Editing a nanobody against N-(5'-phosphoribosyl)anthranilate isomerase

The target was N-(5'-phosphoribosyl)anthranilate isomerase: MKIKVCGMKFPGNIRDLSKLPVCYMGMIFYDKSPRFADGLTFADVNILPSHIQRVGVFVNADIDFIMEKVNKYNLGLVQLHGSESAAFCKELDKTIPVIKAFNVSDISDFGQTKVYEDACSYFLFDTKTPQHGGSGLKFDWQILDAYTGKRNFFLSGGISAGDTESIKKIQHPKFYGIDLNSKFETEPGLKDITQLQQFIKALVL

The starting nanobody, numbered sequentially along its chain, was: QLQLVESGGGLVQAGGSMRLSCAASRNISTFLVGWHRQAPGKQRELVAKILMGLEAYADSVKGRFTISRDNTKNTVYLQMNSLKVEDTAVYYCAASEDLRSLGYWGQGTQVTVSS

This is the structural model for those sequences.
């Protein structure tokens, strides 16, 4: 299981994250996001050790914009979180590994993944849904049993410090890692490093 | 593709100290590494784990044992102080890139604590 932390936007916060046993750091390049990484320099990102891969997150961006950010920050992966076509994903995946994100609220949502299986390196399932109705991540994660595809996936969508036991119970053969964001913040884009460290320790150790 | 070789075991008097080493055949700086032990007639049990700067210990060894690593030597250590007869066991090093399991095991090293 791999750990991804997304929505990083502050240089000091990135420096502190670099000391944690995380595998992926996400930067959001979507100007409507409260976590838009608009002030980062290459130097701010280049302090990351080599075991932390840099993920650029985009929403329906054109190829020139994506490649500009890939080159500026030496990105290792791109995450496409919009309505990007399988053809677009496939072409980009020839250059840099692609994570295609899907919003998942019920078992029928996994049908849309089939056309992407030969177009992407990874999937991301964003399970933050209005149908939570107090059922929380446990109910949403049982839905994962309906996914029978070949691509490894990240689990995303409101993962919080209270989910350690539920995450440990996941046995899906394609479960690759978790994506942490808003539930580990003190404000949008500012991660609570102490909370992240405590969560990782409880989850792994 | 990863080999782990434990060393530093042997005979020690109760109250004494000993340091175990686990030498890895390649870089393990980002691996989850653990020391386990198996006493005669007992199940194998966790002693200590290390993941980068994070450490965890079994209750029976807290305050007496310290896990550490030297990434320049691809080596993980177990410093054992205030040894007790009940610490007598074969000690195994285990490591994995998978944070959910330990996939590679060493051959073990015998530690015998005499009264």
């Amino acid at each position: 299981m791999k750990i991804k932390v997304c929505g990083m936007k502050f240089p000091g916060n990135i420096r502190d994250l670099s000391k944690l046993p995380v595998c992926y750091m996400g930067m959001i390049f979507y100007d409507k996001s409260p976590r838009f990484a608009d002030g980062l320099t290459f130097a701010d990102v280049n302090i990351l050790p080599s075991h932390i891969q840099r993920v650029g997150v985009f929403v329906n961006a054109d190829i020139d914009f994506i490649m500009e950010k890939v080159n500026k920050y030496n990105l290792g992966l791109v995450q496409l979180h919009g309505s990007e076509s399988a053809a677009f994903c496939k072409e980009l995946d020839k250059t840099i590994p692609v994570i295609k994100a899907f919003n998942v609220s019920d078992i029928s949502d996994f049908g849309q993944t089939k056309v992407y299986e030969d177009a992407c390196s990874y999937f991301l399932f964003d399970t933050k849904t209005p149908q939570h109705g107090g059922s929380g991540l446990k109910f949403d994660w049982q839905i994962l049993d309906a996914y029978t595809g070949k691509r490894n996936f990240f689990l995303s969508g409101g993962i919080s410090a209270g989910d350690t036991e539920s995450i440990k119970k996941i046995q899906h053969p394609k479960f690759y890692g978790i994506d942490l964001n808003s539930k580990f913040e003190t404000e949008p884009g500012l991660k609570d490093i102490t909370q992240l460290q405590q969560f990782i320790k409880a989850l792994v150790l | 593709q990863l080999q782990l070789v434990e060393s530093g075991g042997g005979l020690v008097q109760a109250g004494g100290s000993m340091r175990l080493s686990c030498a890895a055949s390649r870089n393990i700086s980002t691996f989850l590494v653990g020391w386990h032990r198996q006493a005669p007639g007992k199940q194998r049990e966790l002693v200590a784990k290390i993941l980068m700067g994070l450490e965890a210990y079994a209750d029976s060894v807290k305050g007496r044992f310290t896990i550490s690593r030297d990434n320049t030597k691809n080596t993980v250590y177990l410093q054992m102080n205030s040894l007790k007869v009940e610490d007598t066991a074969v000690y195994y090093c285990a490591a994995s890139e998978d944070l959910r399991s330990l996939g590679y095991w060493g051959q073990g090293t015998q530690v015998t604590v005499s009264s």

Every structure and binding outcome here came from prediction, and none was measured.

The first design combined T30L in CDR1 with E55T in CDR2, and predicted affinity was essentially unchanged. Leucine lay against target H51 as threonine had, and position 55 kept its backbone hydrogen bond with target K201. The starting nanobody remained the parent, the best design so far and the basis for further edits.

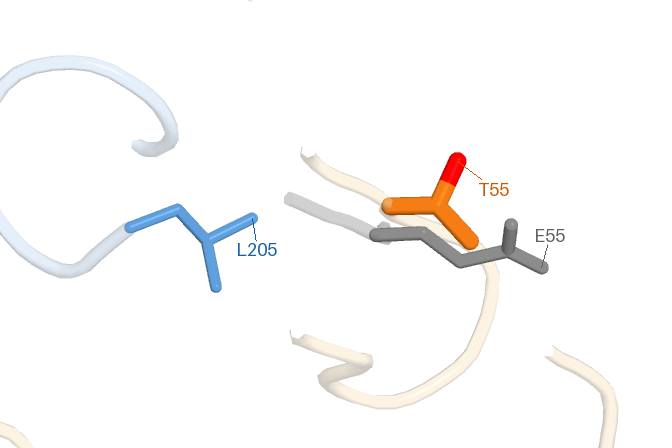
E55T near target L205, with the old side chain gray, the new one orange and target residues blue. Here and below, any dashes link polar atoms that lie close in one sampled model; the text goes by what most predictions agree on, which may be fewer bonds.

R100F, in CDR3, lowered predicted affinity. The arginine had rested on target M1 and F175 and made a hydrogen bond to the backbone of target I170. With phenylalanine, the nanobody could not be placed reliably. A rigid ring may have fitted poorly where a flexible chain had lain, and the edit was dropped.

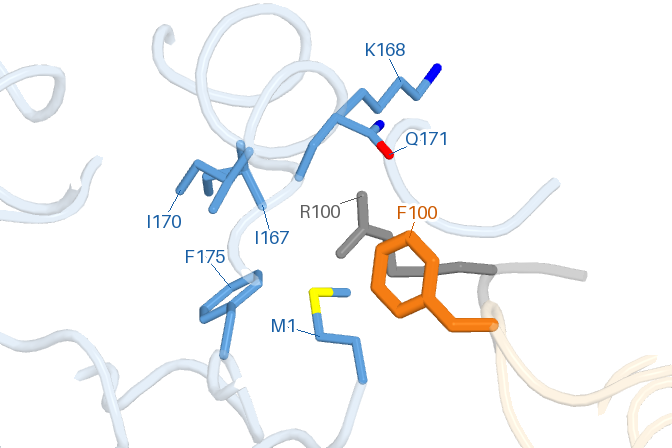
R100F with target M1, I170 and F175.

With K49V and L54I together in CDR2, predicted affinity was higher. K49 had leaned on target L205, whereas valine only grazed target V204. Isoleucine kept the leucine's contact with target P21 and met target I200 and K201 in place of Q197. Elsewhere, binder D98 and L99 gained packing against target M1, while binder E55 lost its hydrogen bond. Removing a charge and reshaping an aliphatic side chain plausibly suited this largely nonpolar surface, although neither edit could be credited alone. Both passed into the new parent.

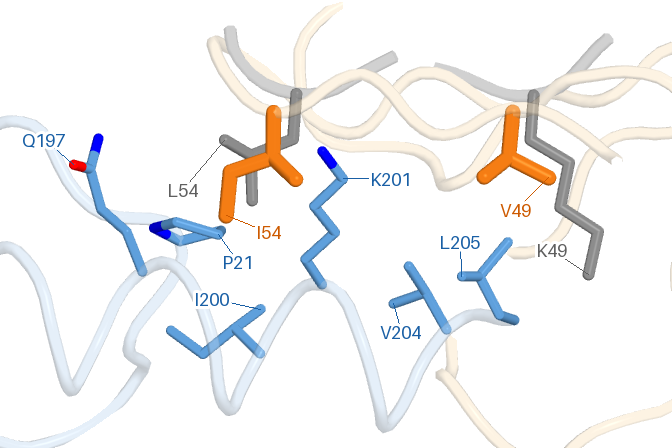
K49V and L54I with target P21, Q197, I200, K201, V204 and L205.

I54R gave a much lower predicted affinity and was discarded. The isoleucine had nestled among target P21, I200 and K201, but no dependable complex emerged with arginine. A long, positively charged side chain was probably ill suited to a nonpolar site bordered by a lysine.

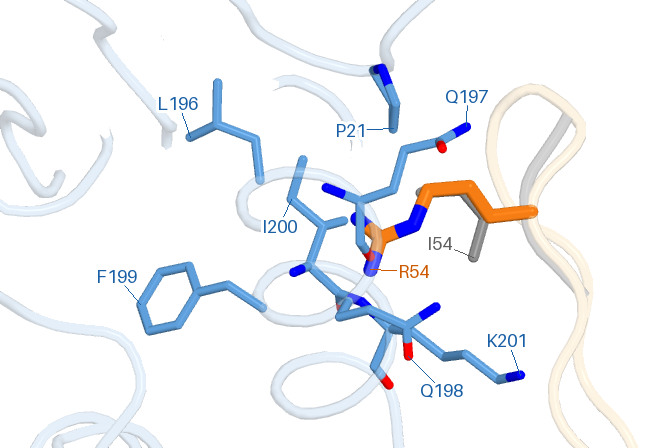
I54R laid onto the parent's pose, with target P21, Q197, I200 and K201.

T30L, made alone, raised predicted affinity and was carried forward. Both side chains touched target H51, and binder M52 lost its own contact with that histidine. Leucine may have covered the ring better than the smaller, polar threonine. The earlier design containing T30L had both a different parent and E55T, so either could have masked the benefit.

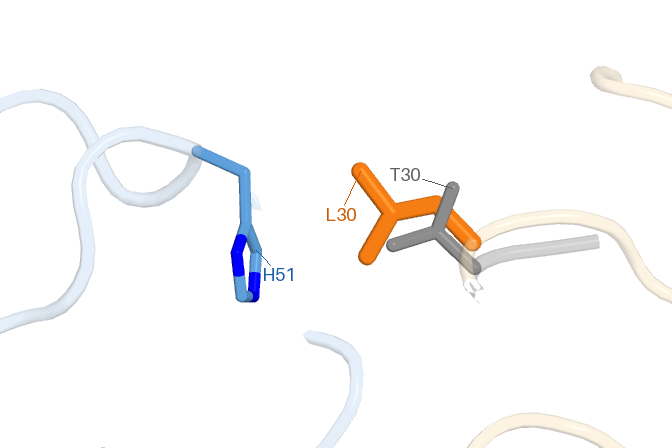
T30L beside target H51.

Pairing Y57F with R100N left predicted affinity about level, and neither edit was kept. Either ring at position 57 merely brushed target L205. Asparagine gave up the arginine's contacts with target F175 and I170, but stayed against target M1 and formed a hydrogen bond to its backbone, perhaps trading one polar anchor for another.

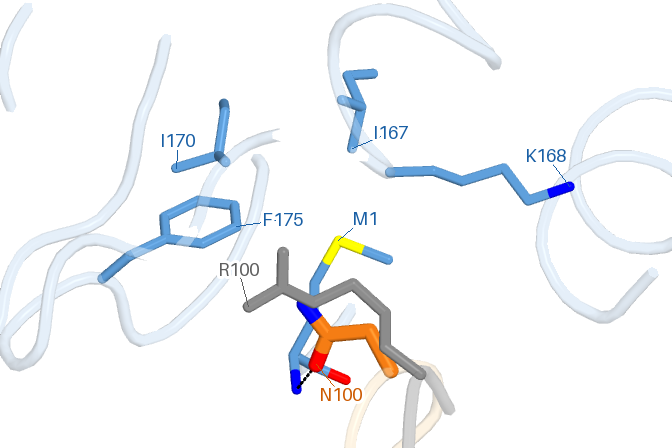
R100N with target M1, I170 and F175.

For L32N with R100L, predicted affinity was lower, and the parent stood. Binder L32, in CDR1, had lain against target V204, while asparagine found no lasting partner. Leucine at position 100 touched target M1 and V204 but lacked the arginine's hydrogen bond. Nearby contacts also rearranged: among other changes, binder L51 reached target V204 and binder I54 left target I200. Lost nonpolar packing at position 32 was a possible cause, but this design could not separate the edits.

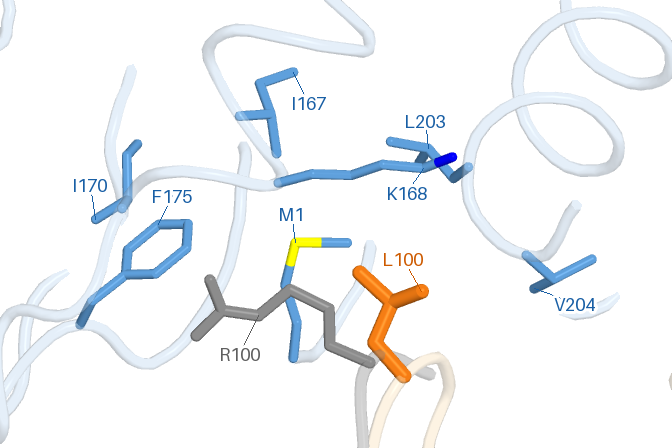
R100L with target M1, I170, F175 and V204.

L32P lowered predicted affinity and was set aside. Proline failed to maintain the leucine's contact with target V204, which suggested that this contact mattered. Its ring might also have constrained the CDR1 backbone unfavorably.

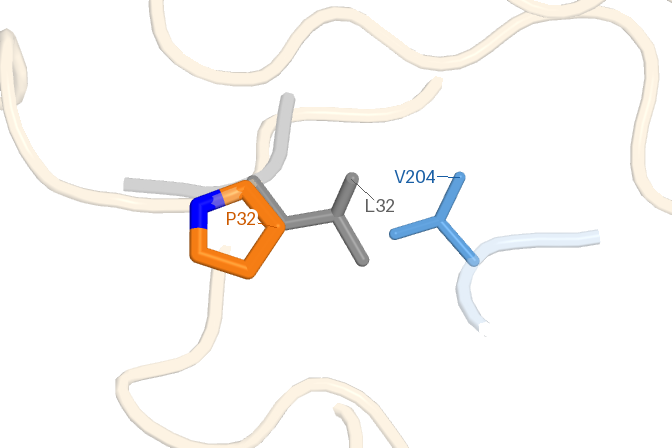
L32P beside target V204.

G103D, in CDR3, made no appreciable difference to predicted affinity. Neither glycine nor aspartate engaged the target consistently, so the added charge presumably lay outside the interface. The parent kept its glycine.

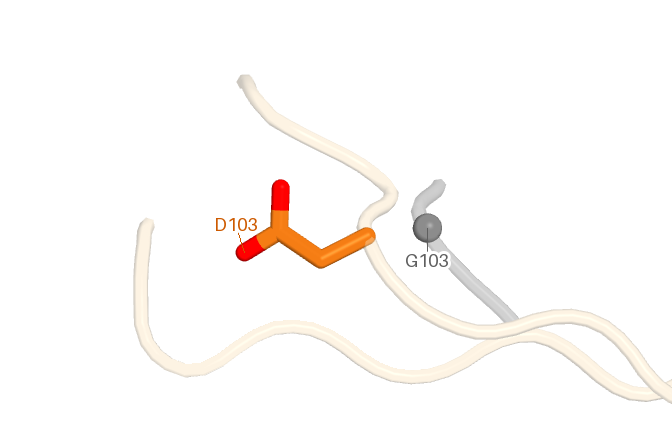
G103D, with no target residue near enough to be drawn.

When I54W was combined with D98F, predicted affinity was far lower, and both edits were rejected. Tryptophan still met target P21, I200 and K201 and exchanged Q197 for V204. Phenylalanine lay against target K2 and Y176, giving up the aspartate's hydrogen bond to the backbone of target M1. The nanobody as a whole shifted: its M52 left target L20 and P21, its R100 lost the bond to target I170, and its K62 came close to the like charge of target K201. The added bulk probably disturbed the fit, though either ring could have been responsible.

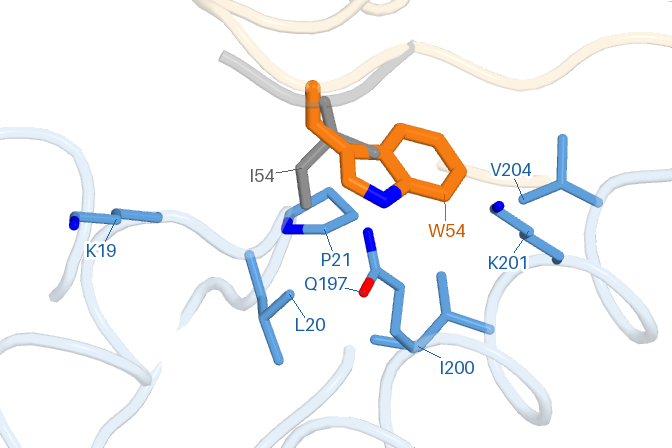
I54W with target P21, I200, K201 and V204, the parent laid onto the new pose.

R100L by itself yielded a predicted affinity similar to the parent's and was not adopted. Leucine retained target M1 and exchanged F175 and the I170 hydrogen bond for packing against I167 and K168, while binder D98 gained a salt bridge to target K2. These gains may have offset the losses. The result also pointed to L32N as the likelier liability in their earlier pairing.

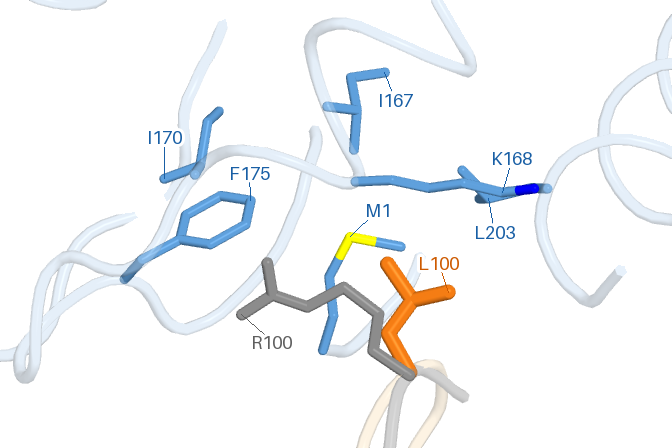
R100L with target M1, I167, K168, I170 and F175.

After L30S, predicted affinity was lower. Serine did not hold the leucine's contact with target H51, and binder M52 slipped away from target L20. A small polar side chain apparently offered the histidine too little surface, so leucine stayed.

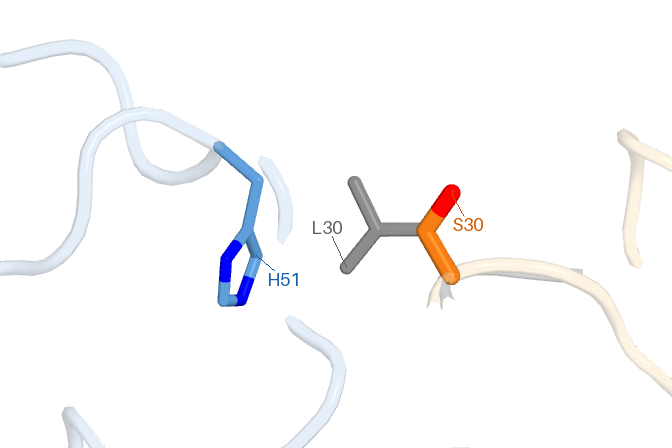
L30S beside target H51.

L32D sent predicted affinity sharply lower and was abandoned. Where leucine had covered target V204, aspartate produced no trustworthy binding arrangement. The likely difficulty was the cost of stripping water from a carboxylate beside a valine, which could offer it no polar interaction through its side chain.

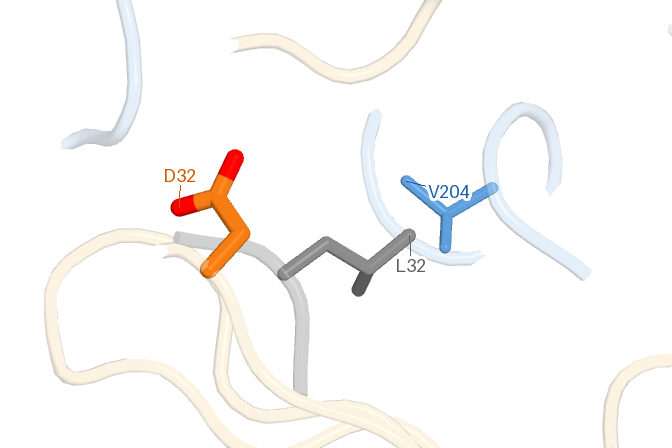
L32D beside target V204.

The CDR2 edit L51V brought a higher predicted affinity, and this design became the parent. Valine sat against target P21 just as leucine had. The gains appeared elsewhere, as binder M52 reached target K19 and binder L99 reached target V204. The shorter side chain may have let the surrounding loops settle more closely.

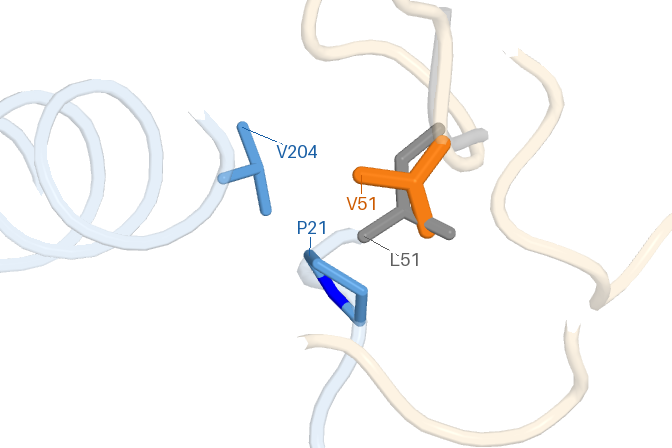
L51V with target P21 and V204.

R100L was repeated on this parent, and predicted affinity scarcely moved. Leucine touched target M1, K168 and L203, compared with M1, F175 and the I170 backbone for arginine. Alternative packing again seemed to make up for the hydrogen bond without improving on it, and arginine was retained.

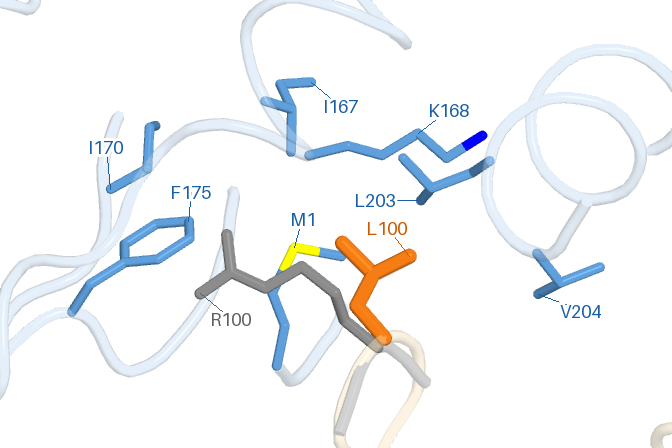
R100L with target M1, K168, I170, F175 and L203.

A design carrying L32N and Y57L had a far lower predicted affinity and was not kept. In the parent, L32 had pressed against target V204, whereas Y57 had only skimmed target L205. The edited complex was too uncertain for new contacts to be read, but earlier results cast suspicion on position 32.

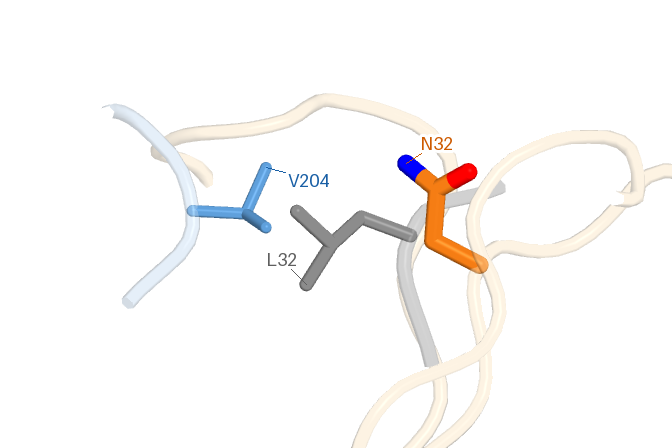
L32N beside target V204.

With Y57L alone, predicted affinity held steady, and the parent was unchanged. Leucine, like tyrosine, made only glancing contact with target L205. This implicated L32N in the preceding loss, although the two edits might have been more damaging together.

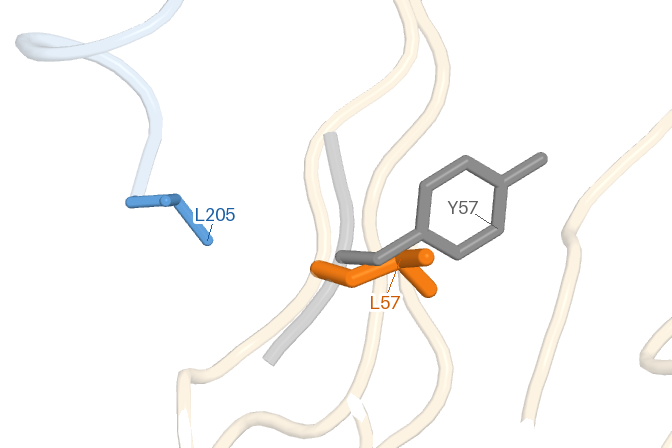
Y57L beside target L205.

The best design overall carried T30L, K49V, L51V and L54I. Its predicted affinity was far higher than that of the starting nanobody, and its interface was modelled with confidence.

Its sequence was: QLQLVESGGGLVQAGGSMRLSCAASRNISLFLVGWHRQAPGKQRELVAVIVMGIEAYADSVKGRFTISRDNTKNTVYLQMNSLKVEDTAVYYCAASEDLRSLGYWGQGTQVTVSS

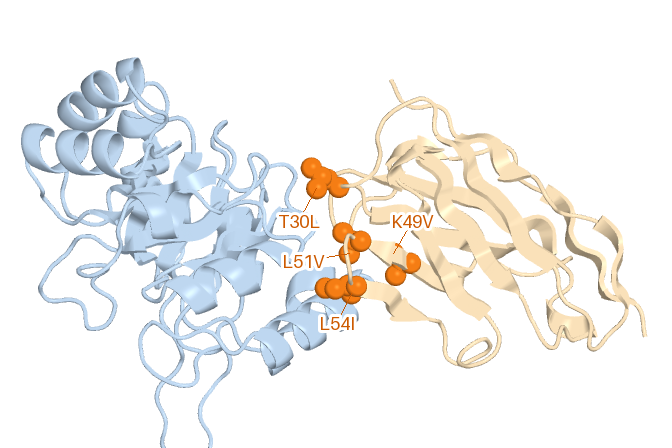
The final complex, with the target pale blue, the binder pale orange and the side chains that differ from the start as orange spheres.

The predictions favored a binder that met this target with moderately sized aliphatic side chains. In CDR1, that meant leucine at position 30 against target H51 and leucine at 32 against target V204. In CDR2, it meant valine at 51 on target P21 and, tested only as a pair, valine at 49 on target V204 with isoleucine at 54 among target P21, I200 and K201. Binder L46, M52, A56 and L99 extended this nonpolar face but were never varied. Binder D98 and R100 supplied hydrogen bonds to the target backbone at M1 and I170, although position 100 also tolerated leucine and, alongside Y57F, asparagine. The edits at binder positions 57 and 103 offered no gain.

The predictions disfavored serine at binder position 30, asparagine, aspartate or proline at 32, arginine at 54, phenylalanine at 100, and large aromatic residues placed together at 54 and 98. Among single edits, the steepest predicted losses came from putting a charge at 32 or 54, where the target presented nonpolar surface.